# Side-chain choices for a minibinder against GrpE

A lone phenylalanine sits among the leucines and the polar and charged side chains of a mostly helical site on GrpE, a nucleotide exchange factor from Pseudonocardiaceae. This was the target for a series of mutants of a 93-residue minibinder, each made from the running best and compared with it. Every structure and binding effect described here was computed, not measured.

Target sequence: MHDEPGHDDRPPETVDPVEAAPAPETTEEPEPEKAPDPVTELTEAVTALAAEVRQHHERAAARERVIDRLHAEVERLRAGEQNLLLRPITTDLQNLRNDLLHQARTLPAELTRQQVADLLESFALSAEQALERCGSTPISPQAGAEFSAREHRAVRVIPADDPAQHQRIAAVVSDGYLDTMTERVTVPARVHVYRWSEPTAPAEDNSPREGMSADV

Starting binder: GVDRYKREAREVIKKIIKIAERWRDPAFVLAMEGLAESLKRSDGARLVRLLQGLRKRFALSAPALIEDASGYMDEVERILRRLDEEEERELRQ

Predicted structure:
Amino acid sequence: MHDEPGHDDRPPETVDPVEAAPAPETTEEPEPEKAPDPVTELTEAVTALAAEVRQHHERAAARERVIDRLHAEVERLRAGEQNLLLRPITTDLQNLRNDLLHQARTLPAELTRQQVADLLESFALSAEQALERCGSTPISPQAGAEFSAREHRAVRVIPADDPAQHQRIAAVVSDGYLDTMTERVTVPARVHVYRWSEPTAPAEDNSPREGMSADV
Amino acid sequence: GVDRYKREAREVIKKIIKIAERWRDPAFVLAMEGLAESLKRSDGARLVRLLQGLRKRFALSAPALIEDASGYMDEVERILRRLDEEEERELRQ
């Protein structure tokens, strides 16, 4: 890149070729040292190169040790951060387990079917509260409600007897879940959906179309 | 509005907890403390369902405690239903 500034080109003075005269005192460049033996010159260059390679390897090894130490520190910090984030969830699960066991030890000898159902639903609500603490909210559709592809997944189609049922939820297989922080559906609710098909036989031309607005 | 009902509910829940402590029922104390914590993030309709479920649960395992606390539990439920109504009114605006 750089050209010599200005032409500090003090060209070497041409030497008188005839004599074994000393190298001129010209401003050409420092007089070269005695004509070095080519073998000595190469040996010194190889030795210097070997030293540079060795020093490079030592610096690389030192950097690798630092990288290893930093990686271990990042893993320790990451593990500690995960434990802090998981602790409220772990506590909620421990409490739920203890509550279930307590209830199992203190139940009356006989329970009606409704009492068992109410008990199971109460614990499902306790789990729901724990889920809300973690930013997870259930998607709990009801039979008869409209199907929504955003929140629901149709796992079975049920023939409808009534056009008003078209695209209505026939049954719920399992609840879904929404992440409240991202507003994303993480698990769609799995449902059966009604589908009504007009009969292909001649429906009489006098049939009113009473259910067409149910198609939302 | 909403904050007032939440404060009122929390105060009555504290009274229920004192009854549970006299009965030495730590499971019910924890359940009521969980209900109070849920006031921060759950809507009134969900809180009513939670309270009703807890009441039915402990009526099986601790019927005398539930009878003793019944007046305050009725009061909490009433406050939570008003909370639900206030929340619906604010959403409509």
């Amino acid at each position: 890149m750089h050209d010599e500034p200005g032409h500090d080109d003090r060209p070497p003075e041409t030497v008188d070729p005839v004599e074994a005269a000393p190298a001129p005192e010209t401003t050409e460049e420092p007089e070269p040292e005695k004509a070095p033996d080519p073998v000595t010159e190469l040996t010194e260059a190889v030795t210097a190169l070997a030293a540079e390679v060795r020093q490079h390897h030592e610096r690389a090894a030192a950097r690798e040790r630092v990288i290893d130490r930093l990686h271990a520190e990042v893993e320790r910090l990451r593990a500690g951060e995960q434990n802090l984030l998981l602790r409220p969830i772990t506590t909620d699960l421990q409490n739920l387990r203890n509550d279930l066991l307590h209830q199992a030890r203190t139940l009356p000898a006989e329970l009606t079917r409704q009492q068992v159902a109410d008990l199971l639903e109460s614990f499902a609500l306790s789990a729901e509260q724990a889920l809300e603490r973690c930013g997870s909210t259930p998607i709990s559709p009801q039979a008869g409600a409209e199907f929504s592809a955003r929140e629901h997944r149709a796992v079975r189609v049920i023939p409808a007897d009534d056009p008003a049922q078209h695209q209505r939820i026939a049954a719920v297989v399992s609840d879904g879940y929404l992440d409240t922080m991202t507003e994303r559906v993480t698990v769609p609710a799995r449902v059966h959906v009604y589908r009504w098909s007009e009969p292909t036989a001649p429906a009489e031309d006098n049939s009113p179309r009473e259910g067409m607005s149910a198609d939302v | 509005g909403v904050d007032r009902y939440k404060r009122e509910a929390r105060e009555v829940i504290k009274k229920i907890i004192k009854i549970a402590e006299r009965w030495r029922d730590p499971a019910f104390v924890l359940a009521m403390e969980g209900l109070a914590e849920s006031l921060k993030r759950s809507d009134g309709a969900r809180l009513v369902r939670l309270l009703q479920g807890l009441r039915k649960r402990f009526a099986l395992s601790a019927p005398a405690l539930i009878e003793d606390a019944s007046g305050y539990m009725d009061e909490v439920e009433r406050i939570l239903r008003r909370l639900d109504e206030e929340e619906e009114r604010e959403l409509r605006q």

## 1. R46→Y and R57→L

Against the starting design, the mutant with R46→Y and R57→L lost on predicted affinity. On binder helix 3, R46 had formed salt bridges with target E128 and E132, while R57 had hydrogen-bonded to target S122 and S126. The mutant could not be placed reliably on GrpE, and neither mutation could be blamed alone.

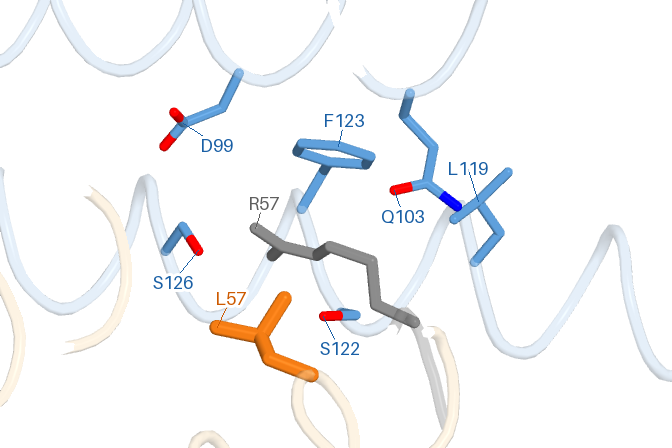
R57→L laid onto the earlier pose, with the old side chain gray, the new one orange and target residues, including S122, F123 and S126, blue. Throughout, dashed lines are the polar contacts of just the one model drawn; the discussion ignores those that don't recur across predictions.

## 2. L50→Y

The mutation was L50→Y, and the binder's modelled hold became tighter. On helix 3, leucine had rested against target Q129 alone, whereas tyrosine also reached L125 and S126. The broader ring probably covered more of the target helix. This mutant became the running best.

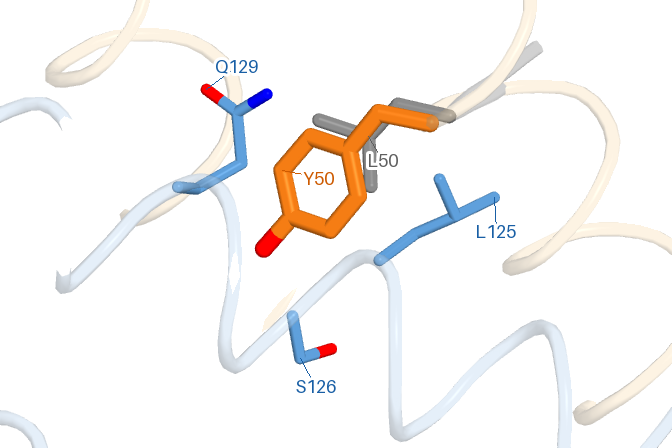
L50→Y with target L125, S126 and Q129.

## 3. R57→Y

With R57→Y installed, the design was predicted to be a far inferior binder. Arginine had lain against target L119 and F123, paired with D99 and hydrogen-bonded to S122 and S126. No dependable pose emerged for tyrosine, but a rigid, neutral ring presumably could not reproduce that polar network.

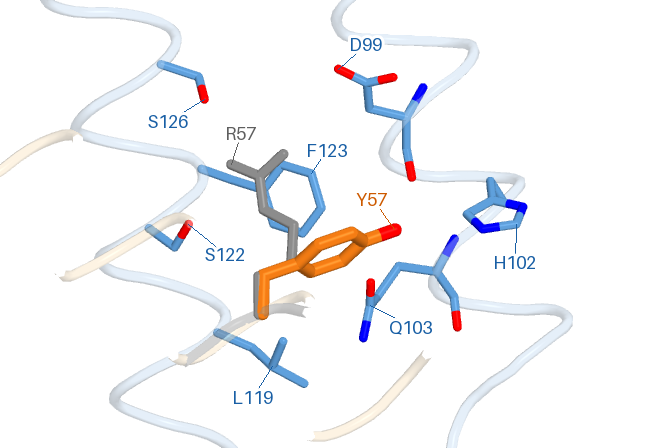
R57→Y laid onto the earlier pose, near target D99, S122, F123 and S126.

## 4. R41→K and R57→W

Introducing R41→K and R57→W sharply lowered computed affinity. On helix 2, R41 had touched target R133 despite their like charges, and lysine kept that positive charge. The mutant's placement was uncertain. Losing the polar contacts of R57 was a plausible cause, although R41→K was not tested separately.

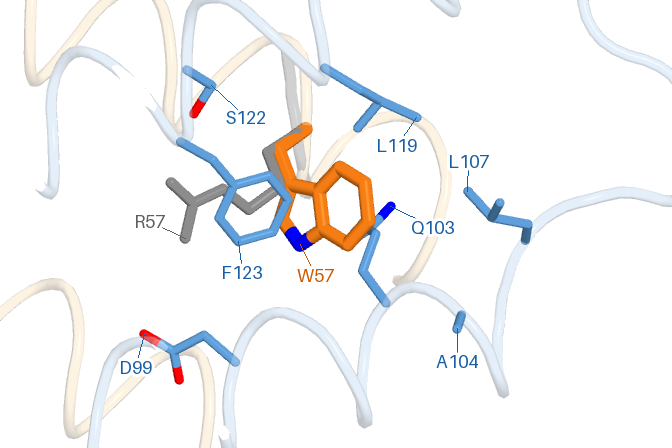
R57→W laid onto the earlier pose, near target Q103, L107, L119 and F123.

## 5. L60→F

Against the running best, the L60→F mutant lost heavily on predicted affinity. This helix 3 leucine had nestled against target L111, Q115 and L119. Phenylalanine is also hydrophobic, so its size or shape may have been the problem, though there was no trustworthy pose to confirm this.

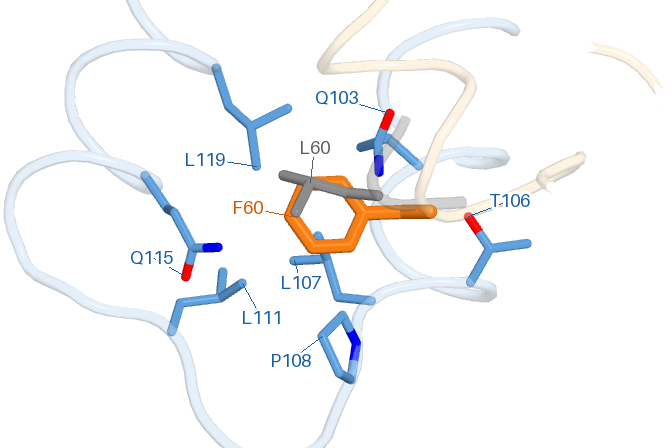
L60→F with target L107, P108, L111, Q115 and L119.

## 6. A27→F and L54→Y

The mutations were A27→F and L54→Y, and the modelled hold became much tighter. On helix 2, A27 had contacted only target H102, while phenylalanine extended across N98 and D99 as well. On helix 3, L54 had grazed target S122, whereas tyrosine leaned on Q129 and hydrogen-bonded to it.

Nearby, binder Y50 gave up target S126 for E128 and E132, hydrogen-bonding to the latter, and binder G53 lost its backbone bond to S122. Both new rings probably filled unused space, but their contributions were not separated. The pair was carried forward.

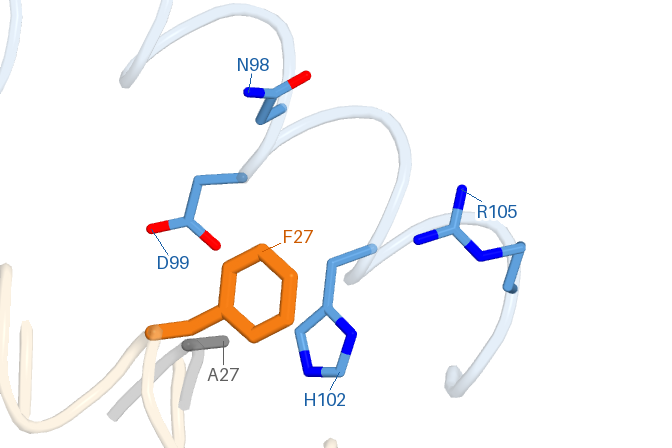
A27→F with target N98, D99, H102 and R105.

## 7. Y50→R and Y54→S

With Y50→R and Y54→S installed, the design was expected to be a much poorer binder. R50 formed salt bridges with target E128 and E132 but lacked the tyrosine's packing against L125. S54 no longer reached target Q129. Added charge pairing apparently could not compensate for the missing rings.

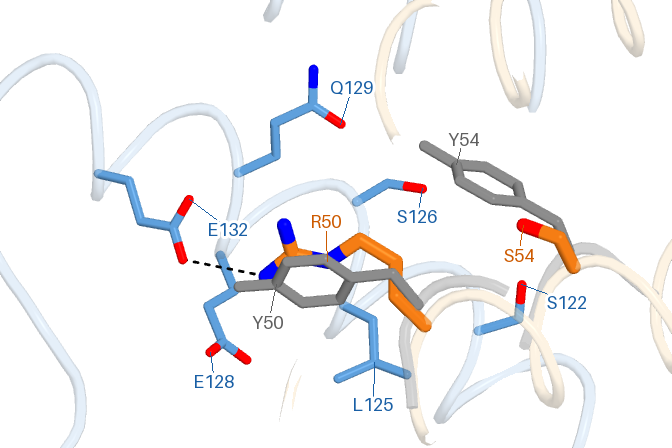
Y50→R and Y54→S with target L125, E128, Q129 and E132.

## 8. Y50→K and Y54→H

Introducing Y50→K and Y54→H greatly reduced predicted affinity. The tyrosines had supplied packing and hydrogen bonds around target Q129 and E132. A flexible chain and a smaller ring may have covered that surface poorly, but the mutant had no convincing pose to inspect.

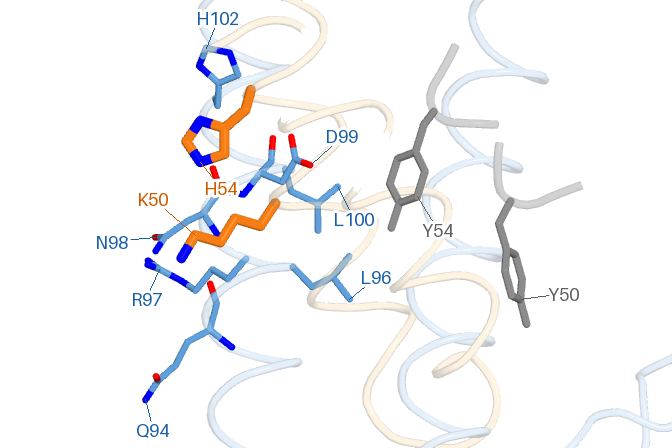
Y50→K and Y54→H laid onto the earlier pose, with target R97, N98, D99 and H102 among the residues drawn.

## 9. S61→N

The S61→N mutant fell far behind the running best on computed affinity. On helix 3, serine had hydrogen-bonded to target Q103, while asparagine found no lasting partner. The binder shifted, and its F27 lost contact with target N98 and D99. The position may have had room only for a small side chain.

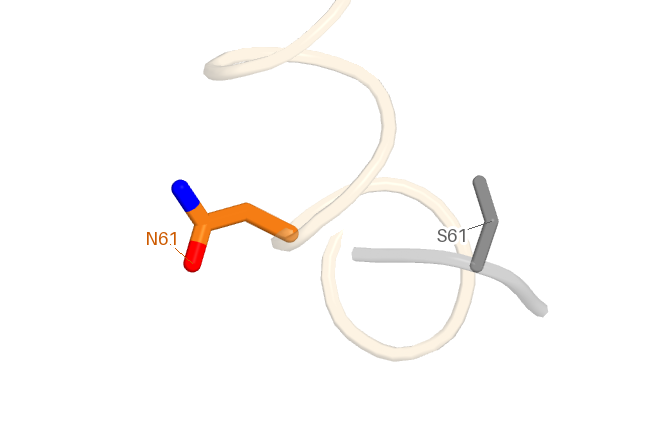
S61→N, with the old binder laid onto the new pose and no target residue close enough to draw.

## 10. R49→N and K56→H

The mutations were R49→N and K56→H, and the modelled hold became looser. On helix 3, position 49 exchanged a salt bridge with target E128 for contact with L125. H56 touched target D118, as lysine had. Removing positive charge opposite an acidic surface probably hurt, though either mutation could have been responsible.

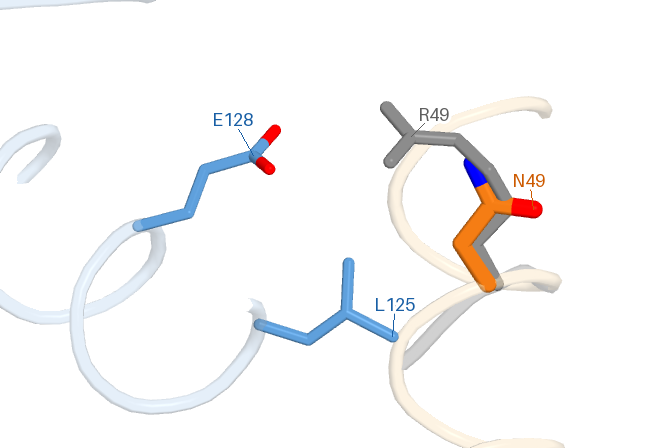
R49→N with target L125 and E128.

## 11. E37→R and Y50→K

With E37→R and Y50→K installed, the design was predicted to bind far more weakly. E37, on helix 2, had only brushed target R133, whereas Y50 had spanned L125, E128, Q129 and E132. The binder adopted a different pose in which neither new residue made stable contact. Loss of the tyrosine seemed the likelier cause, but was not isolated.

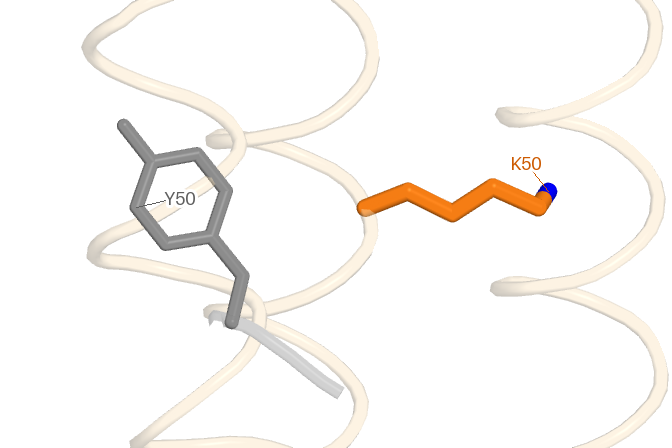
Y50→K, with the old binder laid onto the new pose and no target residue within drawing range.

## 12. G34→Q and L35→T

Introducing G34→Q and L35→T left predicted affinity about the same. Both helix 2 positions remained at the fringe of target Q129, and Q34 also skimmed D92, N95 and R133. Binder L30 gained contact with N95, but these changes apparently added little. The running best was retained.

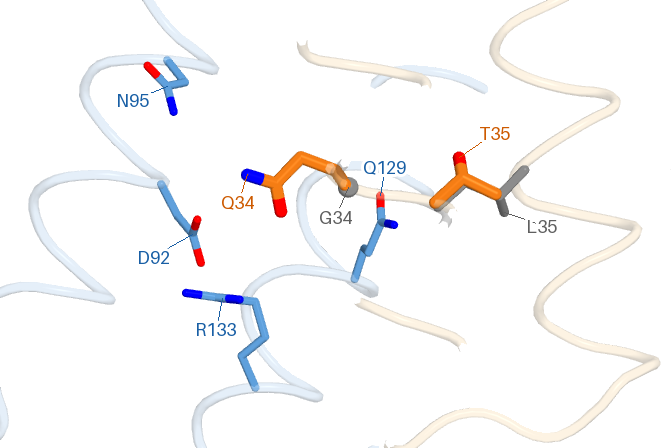
G34→Q and L35→T with target D92, N95, Q129 and R133.

## 13. F27→N and F58→E

Against the running best, the mutant with F27→N and F58→E lost by a wide margin on computed affinity. F27 had covered target N98, D99 and H102, while F58, on helix 3, had scarcely reached D99 and Q103. Lost aromatic packing or a new negative charge near D99 might have been responsible, but the mutant's pose remained unresolved.

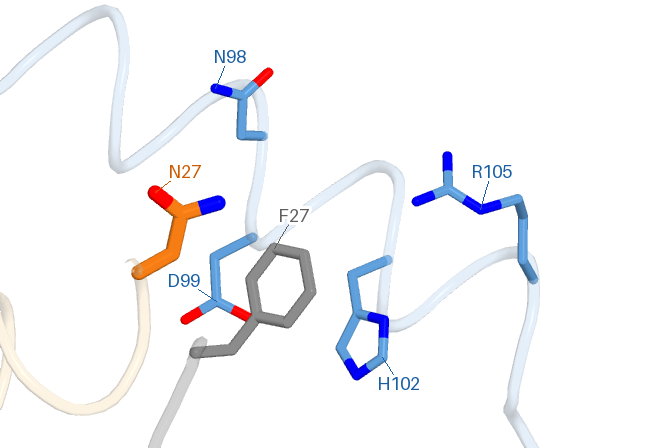
F27→N laid onto the earlier pose, near target N98, D99, H102 and R105.

## 14. R46→F

The mutation was R46→F, and the modelled hold became much looser. Phenylalanine lay against target L125 and E128 but could not replace the salt bridges to E128 and E132. Binder R49 also switched its pairing from target E128 to E121. This acidic patch appeared to prefer a positive charge at position 46, consistent with the earlier mutant containing R46→Y.

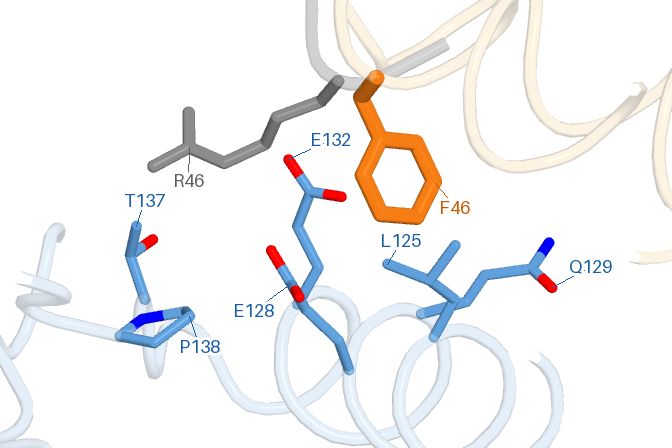
R46→F with target L125, E128, E132 and P138.

## 15. L30→R and G34→N

With L30→R and G34→N installed, the design was predicted to be a superior binder. On helix 2, L30 had hardly reached target N95, whereas arginine lay against it and formed a salt bridge with D99. Binder R57 lost its own bridge to that aspartate, and binder F27 lost contact with N98.

N34 gained a backbone hydrogen bond with target Q129, and binder G53 regained its bond to S122. The new polar contacts probably outweighed the losses, though neither mutation earned the credit alone. Both entered the running best.

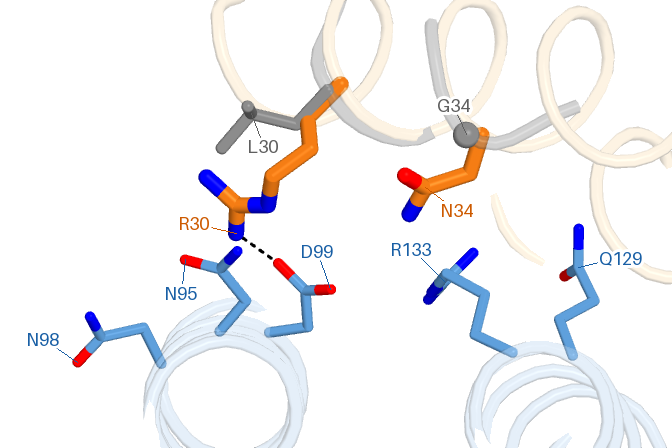
L30→R and G34→N with target N95, D99, Q129 and R133.

## 16. R57→L

Introducing R57→L alone steeply lowered predicted affinity. Leucine preserved packing against target L119, S122 and F123 and added Q103, but the hydrogen bonds to S122 and S126 disappeared. Elsewhere, binder R46 lost its bridge to E132. Together with the tyrosine and tryptophan mutants, this suggested that position 57 needed arginine's polar tip as well as its bulk.

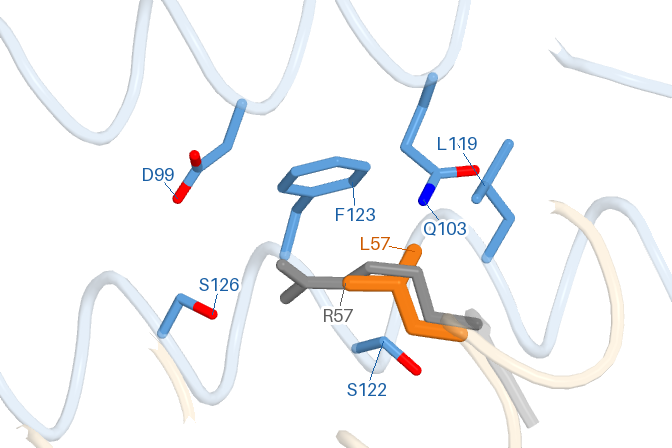
R57→L with target Q103, L119, S122, F123 and S126.

## 17. R30→K and Y50→H

The mutant with R30→K and Y50→H trailed the running best on computed affinity. Lysine kept the charge but not the salt bridge with target D99. Histidine still met target L125 and Q129 but lost the hydrogen bonds to E128 and E132. Both replacements may have been too short, although their effects were not separated.

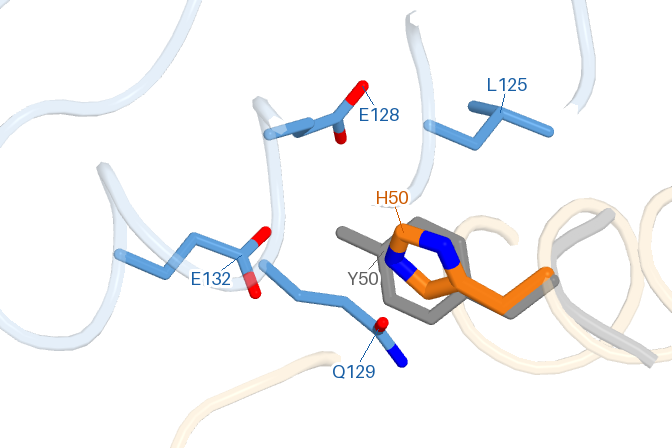
Y50→H with target L125, E128, Q129 and E132.

## What this target wants from a binder

The overall best was mutant 15, which carried A27→F, L30→R, G34→N, L50→Y and L54→Y. Its predicted binding was far better than that of the start, and its interface was modelled with confidence.

Final binder: GVDRYKREAREVIKKIIKIAERWRDPFFVRAMENLAESLKRSDGARLVRYLQGYRKRFALSAPALIEDASGYMDEVERILRRLDEEEERELRQ

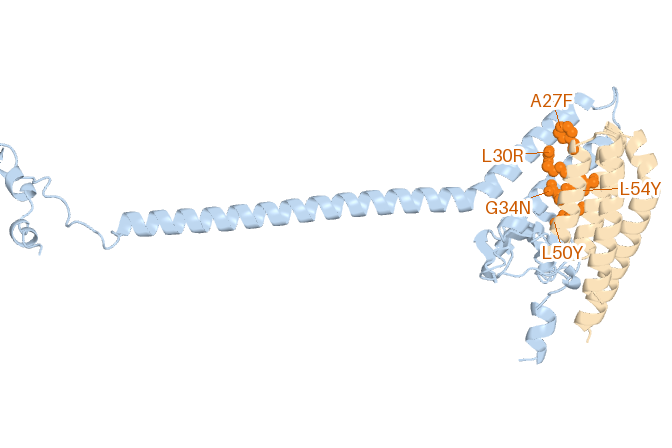
The final complex, with the target pale blue, the binder pale orange and the side chains that differ from the start as orange spheres.

On binder helix 3, the predictions favored arginine at 57, lying against target L119 and F123 while hydrogen-bonding to S122 and S126, and arginine at 46, pairing with E128 and E132. They favored tyrosine at 50 for combining broad packing with hydrogen bonds, leucine at 60 beside target L111, and a small serine at 61. Single mutations supported each of these preferences.

Paired mutations gave less specific support for tyrosine at 54 against target Q129 and for positive charges at 49 and 56. On helix 2, they pointed to phenylalanine at 27 over target H102, arginine at 30 beside D99, and possibly asparagine at 34 near Q129.

The predictions argued against replacing R46 or R57 with hydrophobic or aromatic side chains, enlarging positions 60 or 61, and exchanging the interface rings for charged or smaller residues. Overall, they favored side chains that covered the target's helices while also satisfying its polar groups.